# Fitting an antibody Fv to a PTS EIIB domain

The surface covered by this antibody Fv consists of a glycine-rich loop, a helix bearing both hydrophobic and basic side chains, and a neighboring acidic patch. It belongs to a PTS EIIB type-3 domain-containing protein from Erysipelotrichales. All structures and binding effects described here are computed, not measured.

Target sequence: MKILLVCAGGLSSSIVMKKVRKYGEEIGEDIVIEAVGVADCEEEAQKGYDCVLTAPQVRNRFKELQKMVSIPIEAMAPQDYAIGNAKNIVALAKKISAGKA

Starting Fv: VH: DVQLQESGPSLVKPSQTLSLTCSVTGDSISIYAWSWIRKFPGNRLEYMGYVDYGDETYYNPSLKSRISITRDTSKNQYYLDLNSVTTEDTATYYCANEDDAYWGQGTLVTVSA VL: DIVLTQSPATLSVTPGNSVSLSCRASQSVRKHLHWYQQKSHESPRLLIKYASFLDSGIPSRFSGSGSGTDFTLSINSVETEDFGMYFCQQSYSDPDTFGGGTKLEIK

Here is the predicted structure of the unmutated complex.
């Protein structure tokens, strides 16, 4: 599972990403998660990601981002980002990546 | 606009506890992670640890038995306690905002007899 | 811990010339590598986040590249305000770690 996180940056996003990777290890799954800003999202999303998740700080840009990417994209719940709820974040990524072919 | 300011003693004796306060204005500390970082003489930086939005902490293993990071959301402050200091803990101590990568101005703490 | 090795330790440059600073990680940090500038008596200032993304307000003469273990900070046409210390930081694995720094000084 390869997740692209669209965020404002900073150390809070690195903590969320560390928690997601640790959760992947706990459940025996190889979870890759990388960060990008809004400006570079379109180009980065073409590099083999399964889905895009947007942080709450960029929610006002969600519709713009949705038009830019051809892979599944969804906004994270603010509470899940705020507490780094890796189980819920990974569940969301799996849900949108499992969309019908 | 987020601002961070360190406060506390500038001189601590060996074996005592170093206690610092970071006062935050312009945003709430309850929704982000907040960290302490120190810079030794000779420009070496060390990440000390953080307290997160759920009151969970992470401590650098090099400090784990000596460090405590806590917060008081009602005062919008978070704190560093470093026990059993030696002269090798002499450094400039910074508090840091996780989202904007803002650092406080830093406070020099000298550990000397 | 992931060790970050910065080179050179000191880089002397005439203003107007371009430079590149190296940061090498002891194991892959993927793209979770950040660059800071610190001038005398100032706090560190974030320049580049996640290897290549300029922080808001940073001049476009700064750029970053790399992934995995080998990273470069480039400054095109160095200005006198650019002299100071430069540090890399990884946020991939706990604890976060910093490189030893590169001093950029006037030639």
């Amino acid at each position: 599972m390869k997740i692209l996180l669209v965020c404002a940056g900073g150390l809070s996003s690195s903590i969320v990403m560390k928690k997601v990777r640790k959760y992947g290890e706990e459940i025996g799954e190889d979870i890759v998660i990388e960060a990008v800003g809004v400006a570079d999202c379109e180009e980065e999303a073409q590099k083999g990601y399964d889905c895009v998740l947007t942080a709450p700080q960029v929610r006002n840009r969600f519709k713009e981002l949705q038009k830019m990417v051809s892979i599944p994209i969804e906004a994270m719940a603010p509470q899940d980002y705020a507490i780094g709820n890796a189980k819920n974040i990974v569940a969301l990524a799996k849900k949108i990546s499992a969309g019908k072919a | 606009d987020v601002q961070l300011q360190e406060s506390g003693p500038s001189l601590v004796k060996p074996s005592q506890t170093l206690s610092l306060t970071c006062s935050v204005t312009g945003d709430s500390i309850s929704i982000y992670a907040w960290s302490w970082i120190r810079k030794f003489p000779g420009n070496r930086l060390e990440y000390m640890g953080y307290v997160d939005y759920g009151d969970e902490t992470y401590y650098n293993p090099s400090l784990k038995s000596r460090i405590s990071i806590t917060r008081d959301t009602s005062k919008n402050q978070y704190y560093l306690d470093l026990n059993s200091v030696t002269t090798e803990d002499t450094a400039t101590y910074y508090c840091a905002n996780e989202d904007d990568a803002y650092w406080g101005q830093g406070t020099l703490v000298t550990v000397s007899a | 811990d992931i060790v970050l090795t910065q080179s050179p330790a000191t880089l002397s440059v005439t203003p107007g010339n371009s430079v590149s600073l190296s940061c090498r990680a002891s194991q892959s940090v993927r793209k979770h590598l950040h660059w800071y500038q610190q001038k005398s008596h100032e706090s560190p200032r974030l320049l580049i986040k996640y290897a290549s993304f300029l922080d808001s307000g940073i001049p476009s003469r700064f750029s970053g590249s790399g992934s995995g273990t080998d990273f470069t900070l480039s400054i095109n046409s160095v200005e006198t305000e650019d002299f100071g210390m430069y540090f890399c930081q990884q946020s991939y694995s706990d604890p976060d770690t910093f490189g030893g720094g590169t001093k950029l000084e006037i030639k």

HC and LC mark the binder's heavy and light chains, each numbered sequentially rather than by an antibody scheme. Each candidate is made from the template, the best design so far.

## 1. HC Y32->H + LC D94->K

HC Y32, in CDR-H1, grazes target S12 and Q57, while LC D94, in CDR-L3, forms a salt bridge with target K18. The pair's predicted effect is to weaken binding greatly.

No reliable complex emerges. A plausible cause is the charge reversal, which would set lysine against lysine, although the mutations are not tested separately. The template is unchanged.

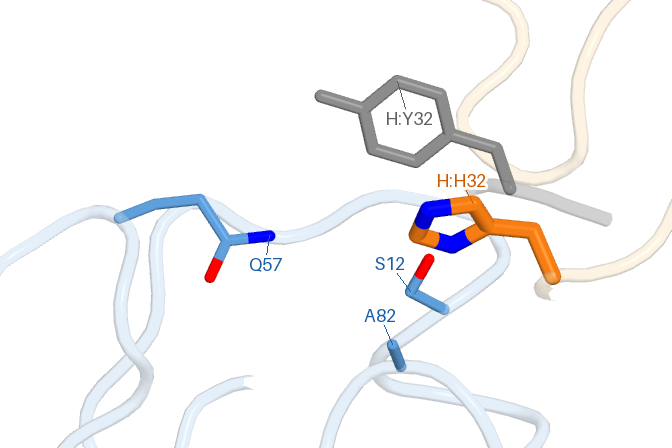
HC Y32->H, with the old side chain gray, the new one orange, and target S12, Q57 and A82 blue. In every panel, a dashed line is a polar contact in that particular model; the discussion ignores those that don't recur across predictions.

## 2. HC Y32->F + LC Y50->L + LC S91->T + LC D94->S

LC Y50, in CDR-L2, lies against target G9, M17 and A35 and hydrogen-bonds to the G10 backbone. LC D94 pairs with target K18, while HC Y32 and LC S91 make only glancing contacts. Relative to the template, this variant sharply reduces predicted binding and is dropped.

Its placement is too uncertain to reveal contacts. Losing the tyrosine's interactions, the salt bridge or both could be responsible.

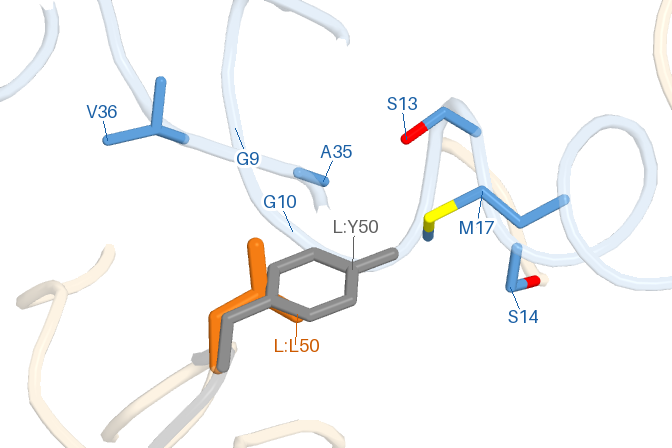
LC Y50->L near target G9, G10, M17 and A35.

## 3. HC Y50->W + LC D96->V

HC Y50, in CDR-H2, rests on target I15, and LC D96, in CDR-L3, offers target K18 another salt bridge. Placed in the template, these mutations shift modelled binding very unfavorably.

The binding geometry cannot be assigned with confidence. Tryptophan may crowd the helix, and valine cannot pair with a charge. Neither is kept.

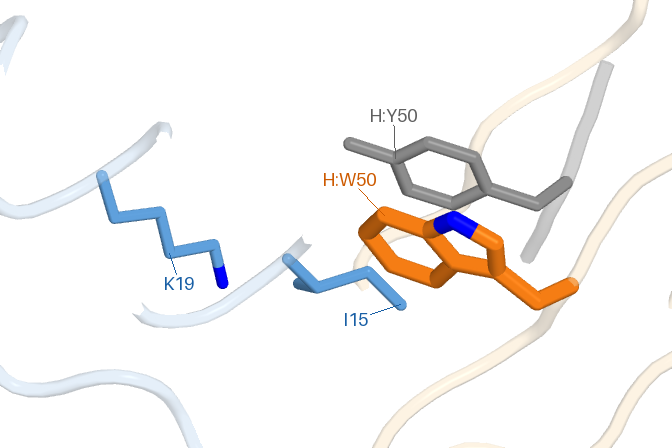
HC Y50->W beside target I15 and K19.

## 4. HC E56->R + LC Y50->F + LC F53->T + LC Y92->D

HC E56 pairs with target K19, and LC Y50 hydrogen-bonds to the glycine-rich loop. LC F53 covers target V36 and D40, while LC Y92 leans on target R21. In the prediction, the combination hurts binding badly, so the template stays.

No dependable structure results. Possible costs include arginine facing target K19, the missing tyrosine hydroxyl and lost aromatic packing.

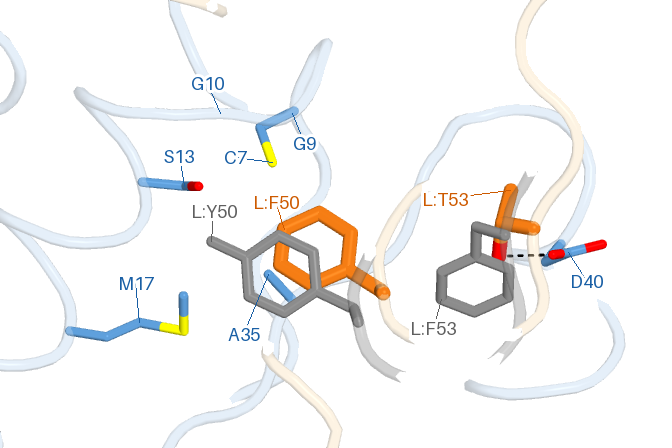
LC Y50->F + LC F53->T near target G9, G10, M17, A35 and D40.

## 5. HC Y53->K + LC F53->H

HC Y53, in CDR-H2, sits against target A82 and I83, and LC F53, in CDR-L2, against target V36 and D40. Predicted affinity stays about the same.

HC K53 still meets target A82, LC H53 skims target G37, and HC E98 gains a hydrogen bond to target S12. Neither original ring appears essential, but the candidate is not adopted.

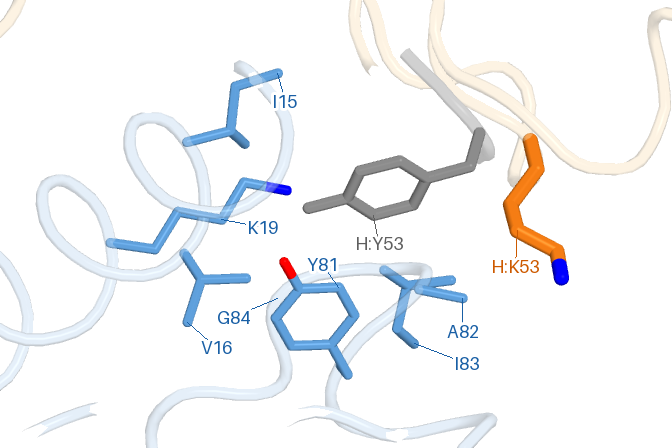
HC Y53->K near target K19, A82 and I83.

## 6. LC R30->K + LC Y50->P

LC R30, in CDR-L1, contacts target V32 and forms a salt bridge with target E34, close to the like charge of target K2. LC Y50 spans target G9, M17 and A35. In this variant, the modelled interaction is greatly weakened, and both mutations are discarded.

No trustworthy arrangement is found. Lysine preserves the charge, so suspicion leans toward proline, which removes the aromatic ring and may distort CDR-L2.

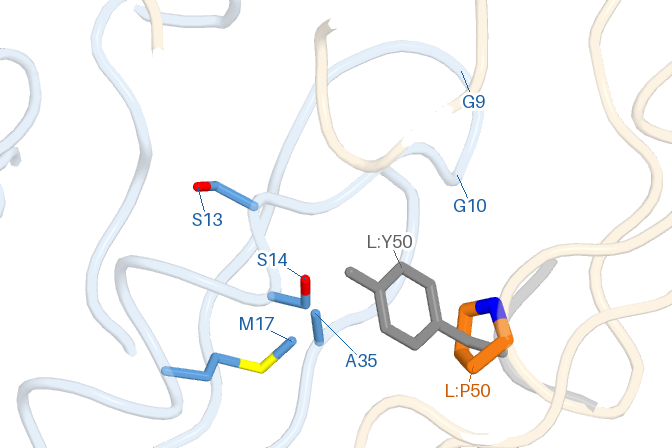
LC Y50->P near target G9, G10, M17 and A35.

## 7. HC Y32->F + LC S91->T

HC Y32 lightly touches target S12 and Q57, as LC S91, in CDR-L3, does target S14 and K18. Together the mutations leave predicted binding essentially as it is, and the template stands.

HC F32 settles against target Q57 and LC T91 against target S14, while LC R30 loses packing with target E34. Since this pair is tolerated, candidate 2's decline probably involves LC Y50->L, LC D94->S or both.

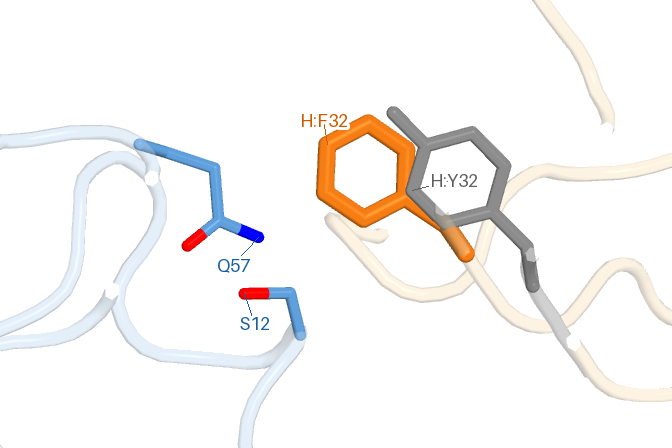
HC Y32->F beside target S12 and Q57.

## 8. HC I31->K + HC Y53->G

HC I31, in CDR-H1, has no lasting target contact, whereas HC Y53 covers target A82 and I83. Relative to the template, this variant improves predicted binding.

HC G53 makes a backbone-to-backbone hydrogen bond with target A82, which HC K31 just reaches. LC R30 loses packing with target E34. Removing the ring may let the main chains approach, though the lysine could also contribute. This candidate becomes the template.

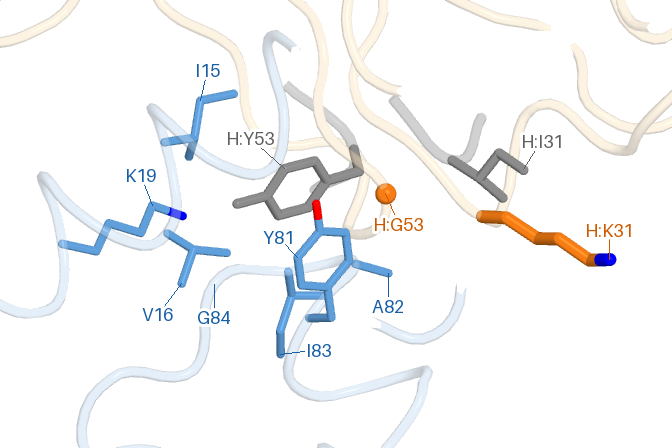
HC Y53->G + HC I31->K near target Y81, A82 and I83.

## 9. HC W34->H + LC Y92->G

HC W34, in CDR-H1, does not steadily touch the target. LC Y92, in CDR-L3, lies along target R21 and hydrogen-bonds to it through the main chain. In the template, these mutations shift computed binding unfavorably and are not retained.

LC G92 keeps the hydrogen bond but loses the packing, and new bonds to the backbone of target L11 and S14 evidently do not compensate. Replacing the tryptophan might also disturb the Fv internally.

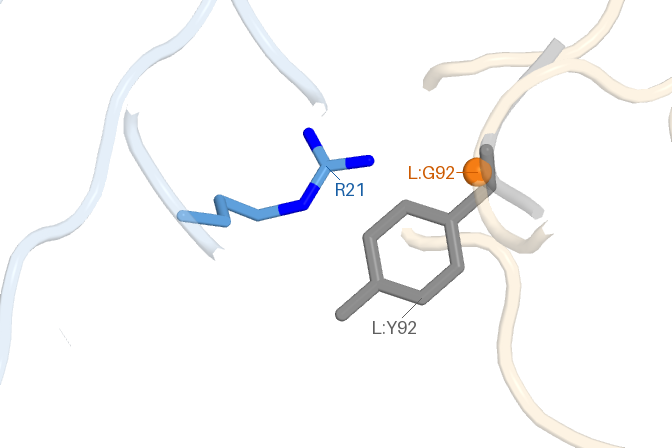
LC Y92->G beside target R21.

## 10. HC D100->N + LC K49->N

HC D100, in CDR-H3, brushes target A8, whose backbone accepts a hydrogen bond from framework residue LC K49. As modelled, the pair neither helps nor hurts binding appreciably.

HC N100 has no persistent contact, and LC N49 only grazes target G9. The lost hydrogen bond therefore seems dispensable. The template is unchanged.

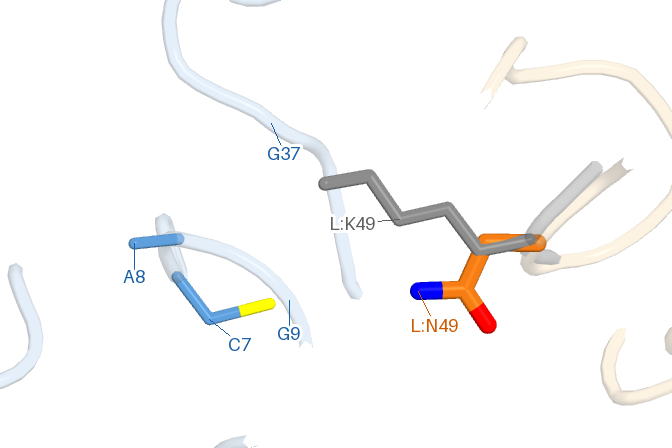
LC K49->N near target A8, G9 and G37.

## 11. HC D52->P + LC Y50->E

HC D52, in CDR-H2, forms a salt bridge with target K19, and LC Y50 rests on target M17 and A35. Predicted affinity goes down steeply, and the candidate is set aside.

HC P52 loses the bridge, and LC E50 retains packing only with target A35. The bond between HC G53 and target A82 also disappears, suggesting that proline reshapes the loop. Glutamate may additionally pay to shed water against a largely nonpolar patch.

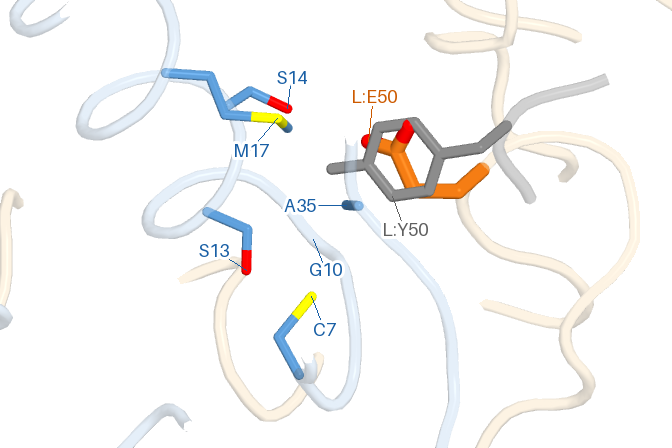
LC Y50->E near target G10, M17 and A35.

## 12. HC A101->G + LC Y50->M + LC S91->R + LC Y92->R

HC A101, in CDR-H3, makes no stable contact. LC Y50 covers target M17 and A35, LC S91 skims target S14 and K18, and LC Y92 engages target R21. In this variant, the predicted interaction is strengthened.

The Fv shifts position. LC M50 lies against target G9 and V36. LC R91 hydrogen-bonds to the target's G9 backbone and packs against its L11 and S14. LC R92 forms a salt bridge with target E34, despite nearby target R21. HC E98 and HC D99 gain bonds to the backbone of target L11, while HC G53 loses its bond to target A82.

Long, flexible side chains may allow a closer grip on the glycine-rich loop, but no single mutation can take the credit. All four enter the template.

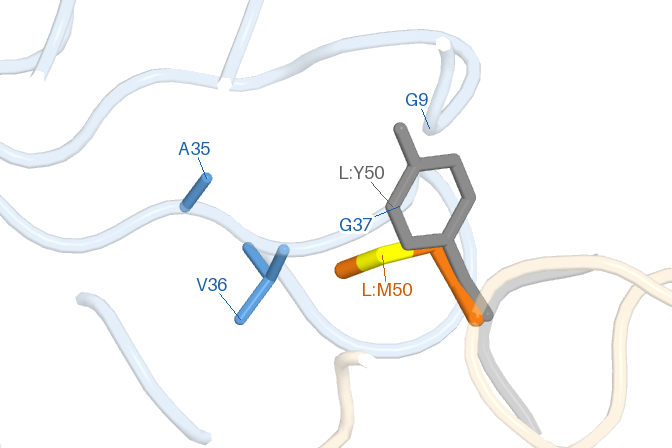
LC Y50->M near target G9, A35, V36 and G37, with the earlier binder superimposed on the new placement.

## 13. HC D99->L + LC H34->F

HC D99, in CDR-H3, nestles against target G10 and hydrogen-bonds to the target's L11 and S12 backbone and S12 side chain. LC H34, in CDR-L1, scarcely reaches target G9. The pair's computed effect is to weaken binding, so neither is kept.

The Fv moves, bringing LC F34 against target L11 and leaving HC L99 with only faint contacts. Leucine resembles aspartate in size, but its side chain cannot accept hydrogen bonds, and the added packing probably fails to replace them.

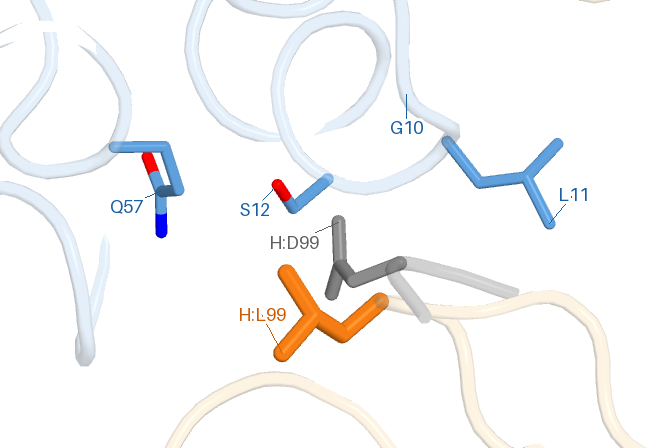
HC D99->L near target G10, L11, S12 and Q57.

## 14. HC Y50->R + LC D94->G

HC Y50 now covers target L11 and I15, and LC D94 pairs with target K18. Relative to the template, this variant greatly reduces predicted binding and is rejected.

HC R50 still meets target I15 but brings positive charge near target K18, to which LC G94 offers only a backbone hydrogen bond. Adding a like charge while removing the countercharge is the likely problem.

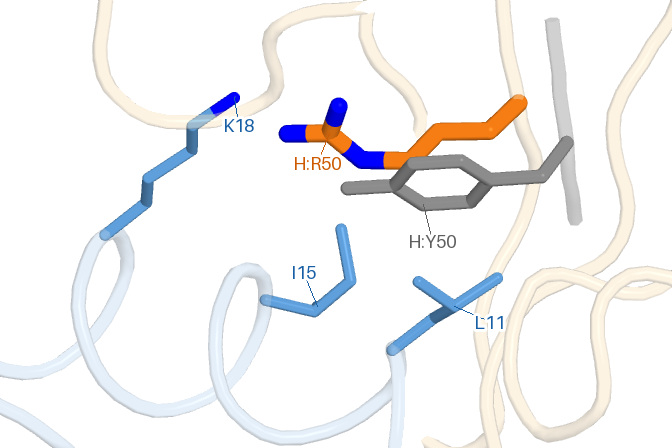
HC Y50->R beside target L11, I15 and K18.

## 15. LC F53->M + LC D96->N

In the current template, LC F53 has no steady contact, and LC D96 merely brushes target L11, no longer pairing with target K18. These mutations shift modelled binding favorably, and both are carried forward.

LC M53 reaches target A8 and G37, LC N96 remains marginal, and the LC R91 backbone gains a hydrogen bond to target S14. Flexible methionine may fit this surface better than a ring, and neutralizing an aspartate without a target partner may also help.

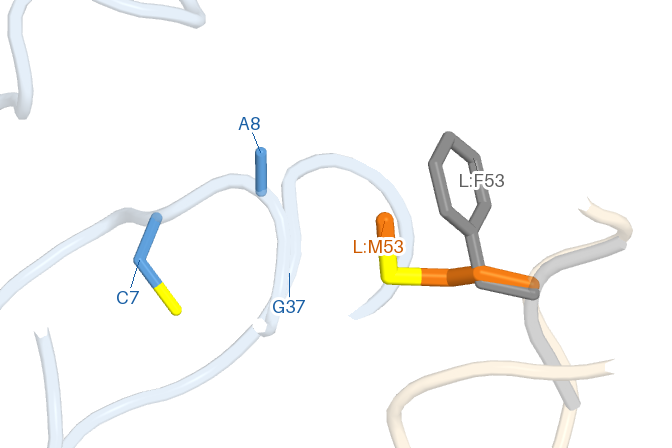
LC F53->M near target C7, A8 and G37.

## 16. HC Y58->E + LC K31->Q

HC Y58, in CDR-H2, grazes target K18, while LC K31, in CDR-L1, forms a salt bridge with target D40. Predicted affinity stays roughly level, and the template is retained.

HC E58 finds no steady partner, and LC Q31 only skims target D40. The lost bridge seems to contribute little, perhaps because water screens it.

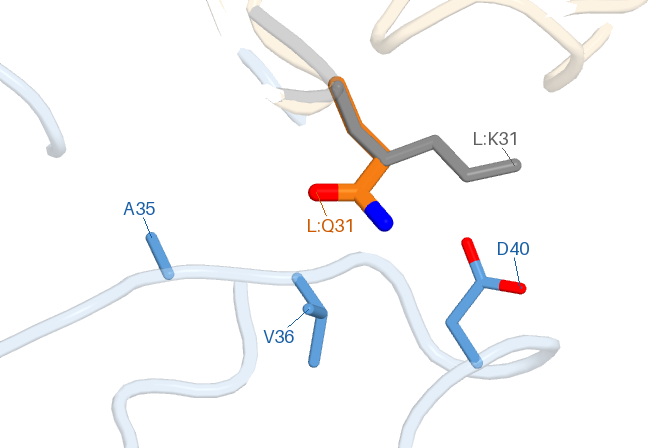
LC K31->Q near target A35, V36 and D40.

## The final design

Candidate 15 is the best overall, with a confidently modelled interface and far better predicted binding than the start. It carries HC I31->K + HC Y53->G + HC A101->G + LC Y50->M + LC F53->M + LC S91->R + LC Y92->R + LC D96->N.

Final Fv: VH: DVQLQESGPSLVKPSQTLSLTCSVTGDSISKYAWSWIRKFPGNRLEYMGYVDGGDETYYNPSLKSRISITRDTSKNQYYLDLNSVTTEDTATYYCANEDDGYWGQGTLVTVSA VL: DIVLTQSPATLSVTPGNSVSLSCRASQSVRKHLHWYQQKSHESPRLLIKMASMLDSGIPSRFSGSGSGTDFTLSINSVETEDFGMYFCQQRRSDPNTFGGGTKLEIK

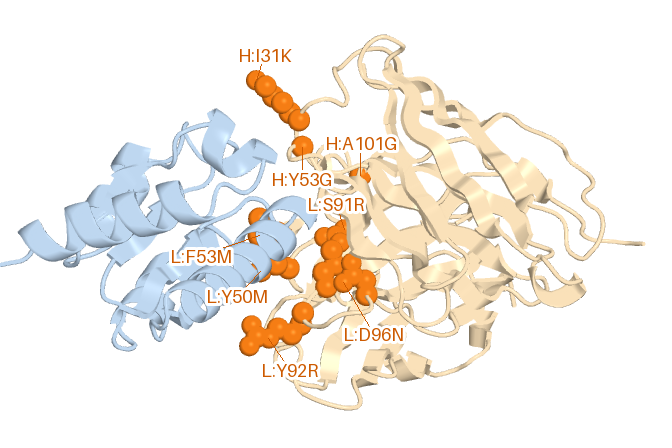
The final complex, with the target pale blue, the binder pale orange and the mutated side chains as orange spheres.

## What this target wants from a binder

The predictions favor hydrogen-bonding partners for the target backbone from G9 to S12, supplied by the HC D99 carboxylate, the HC E98 main chain and LC R91. They also favor acids facing the helix lysines: LC D94 for target K18, and HC D52 and HC E56 for target K19. Arginines at LC 30 and LC 92 complement target E34.

For packing, the favored design keeps HC Y50 over target L11 and I15 and places methionines at LC 50 and LC 53 against target A8, G9, V36 and G37. HC 53 needs no large side chain, and the lysines at LC 31 and LC 49 appear replaceable.

The predictions disfavor candidates that remove the acids paired with target K18 and K19, add positive charge beside those lysines, put proline at HC 52 or LC 50, or make HC 99 hydrophobic. Because every candidate combines mutations, these preferences for individual positions remain inferences.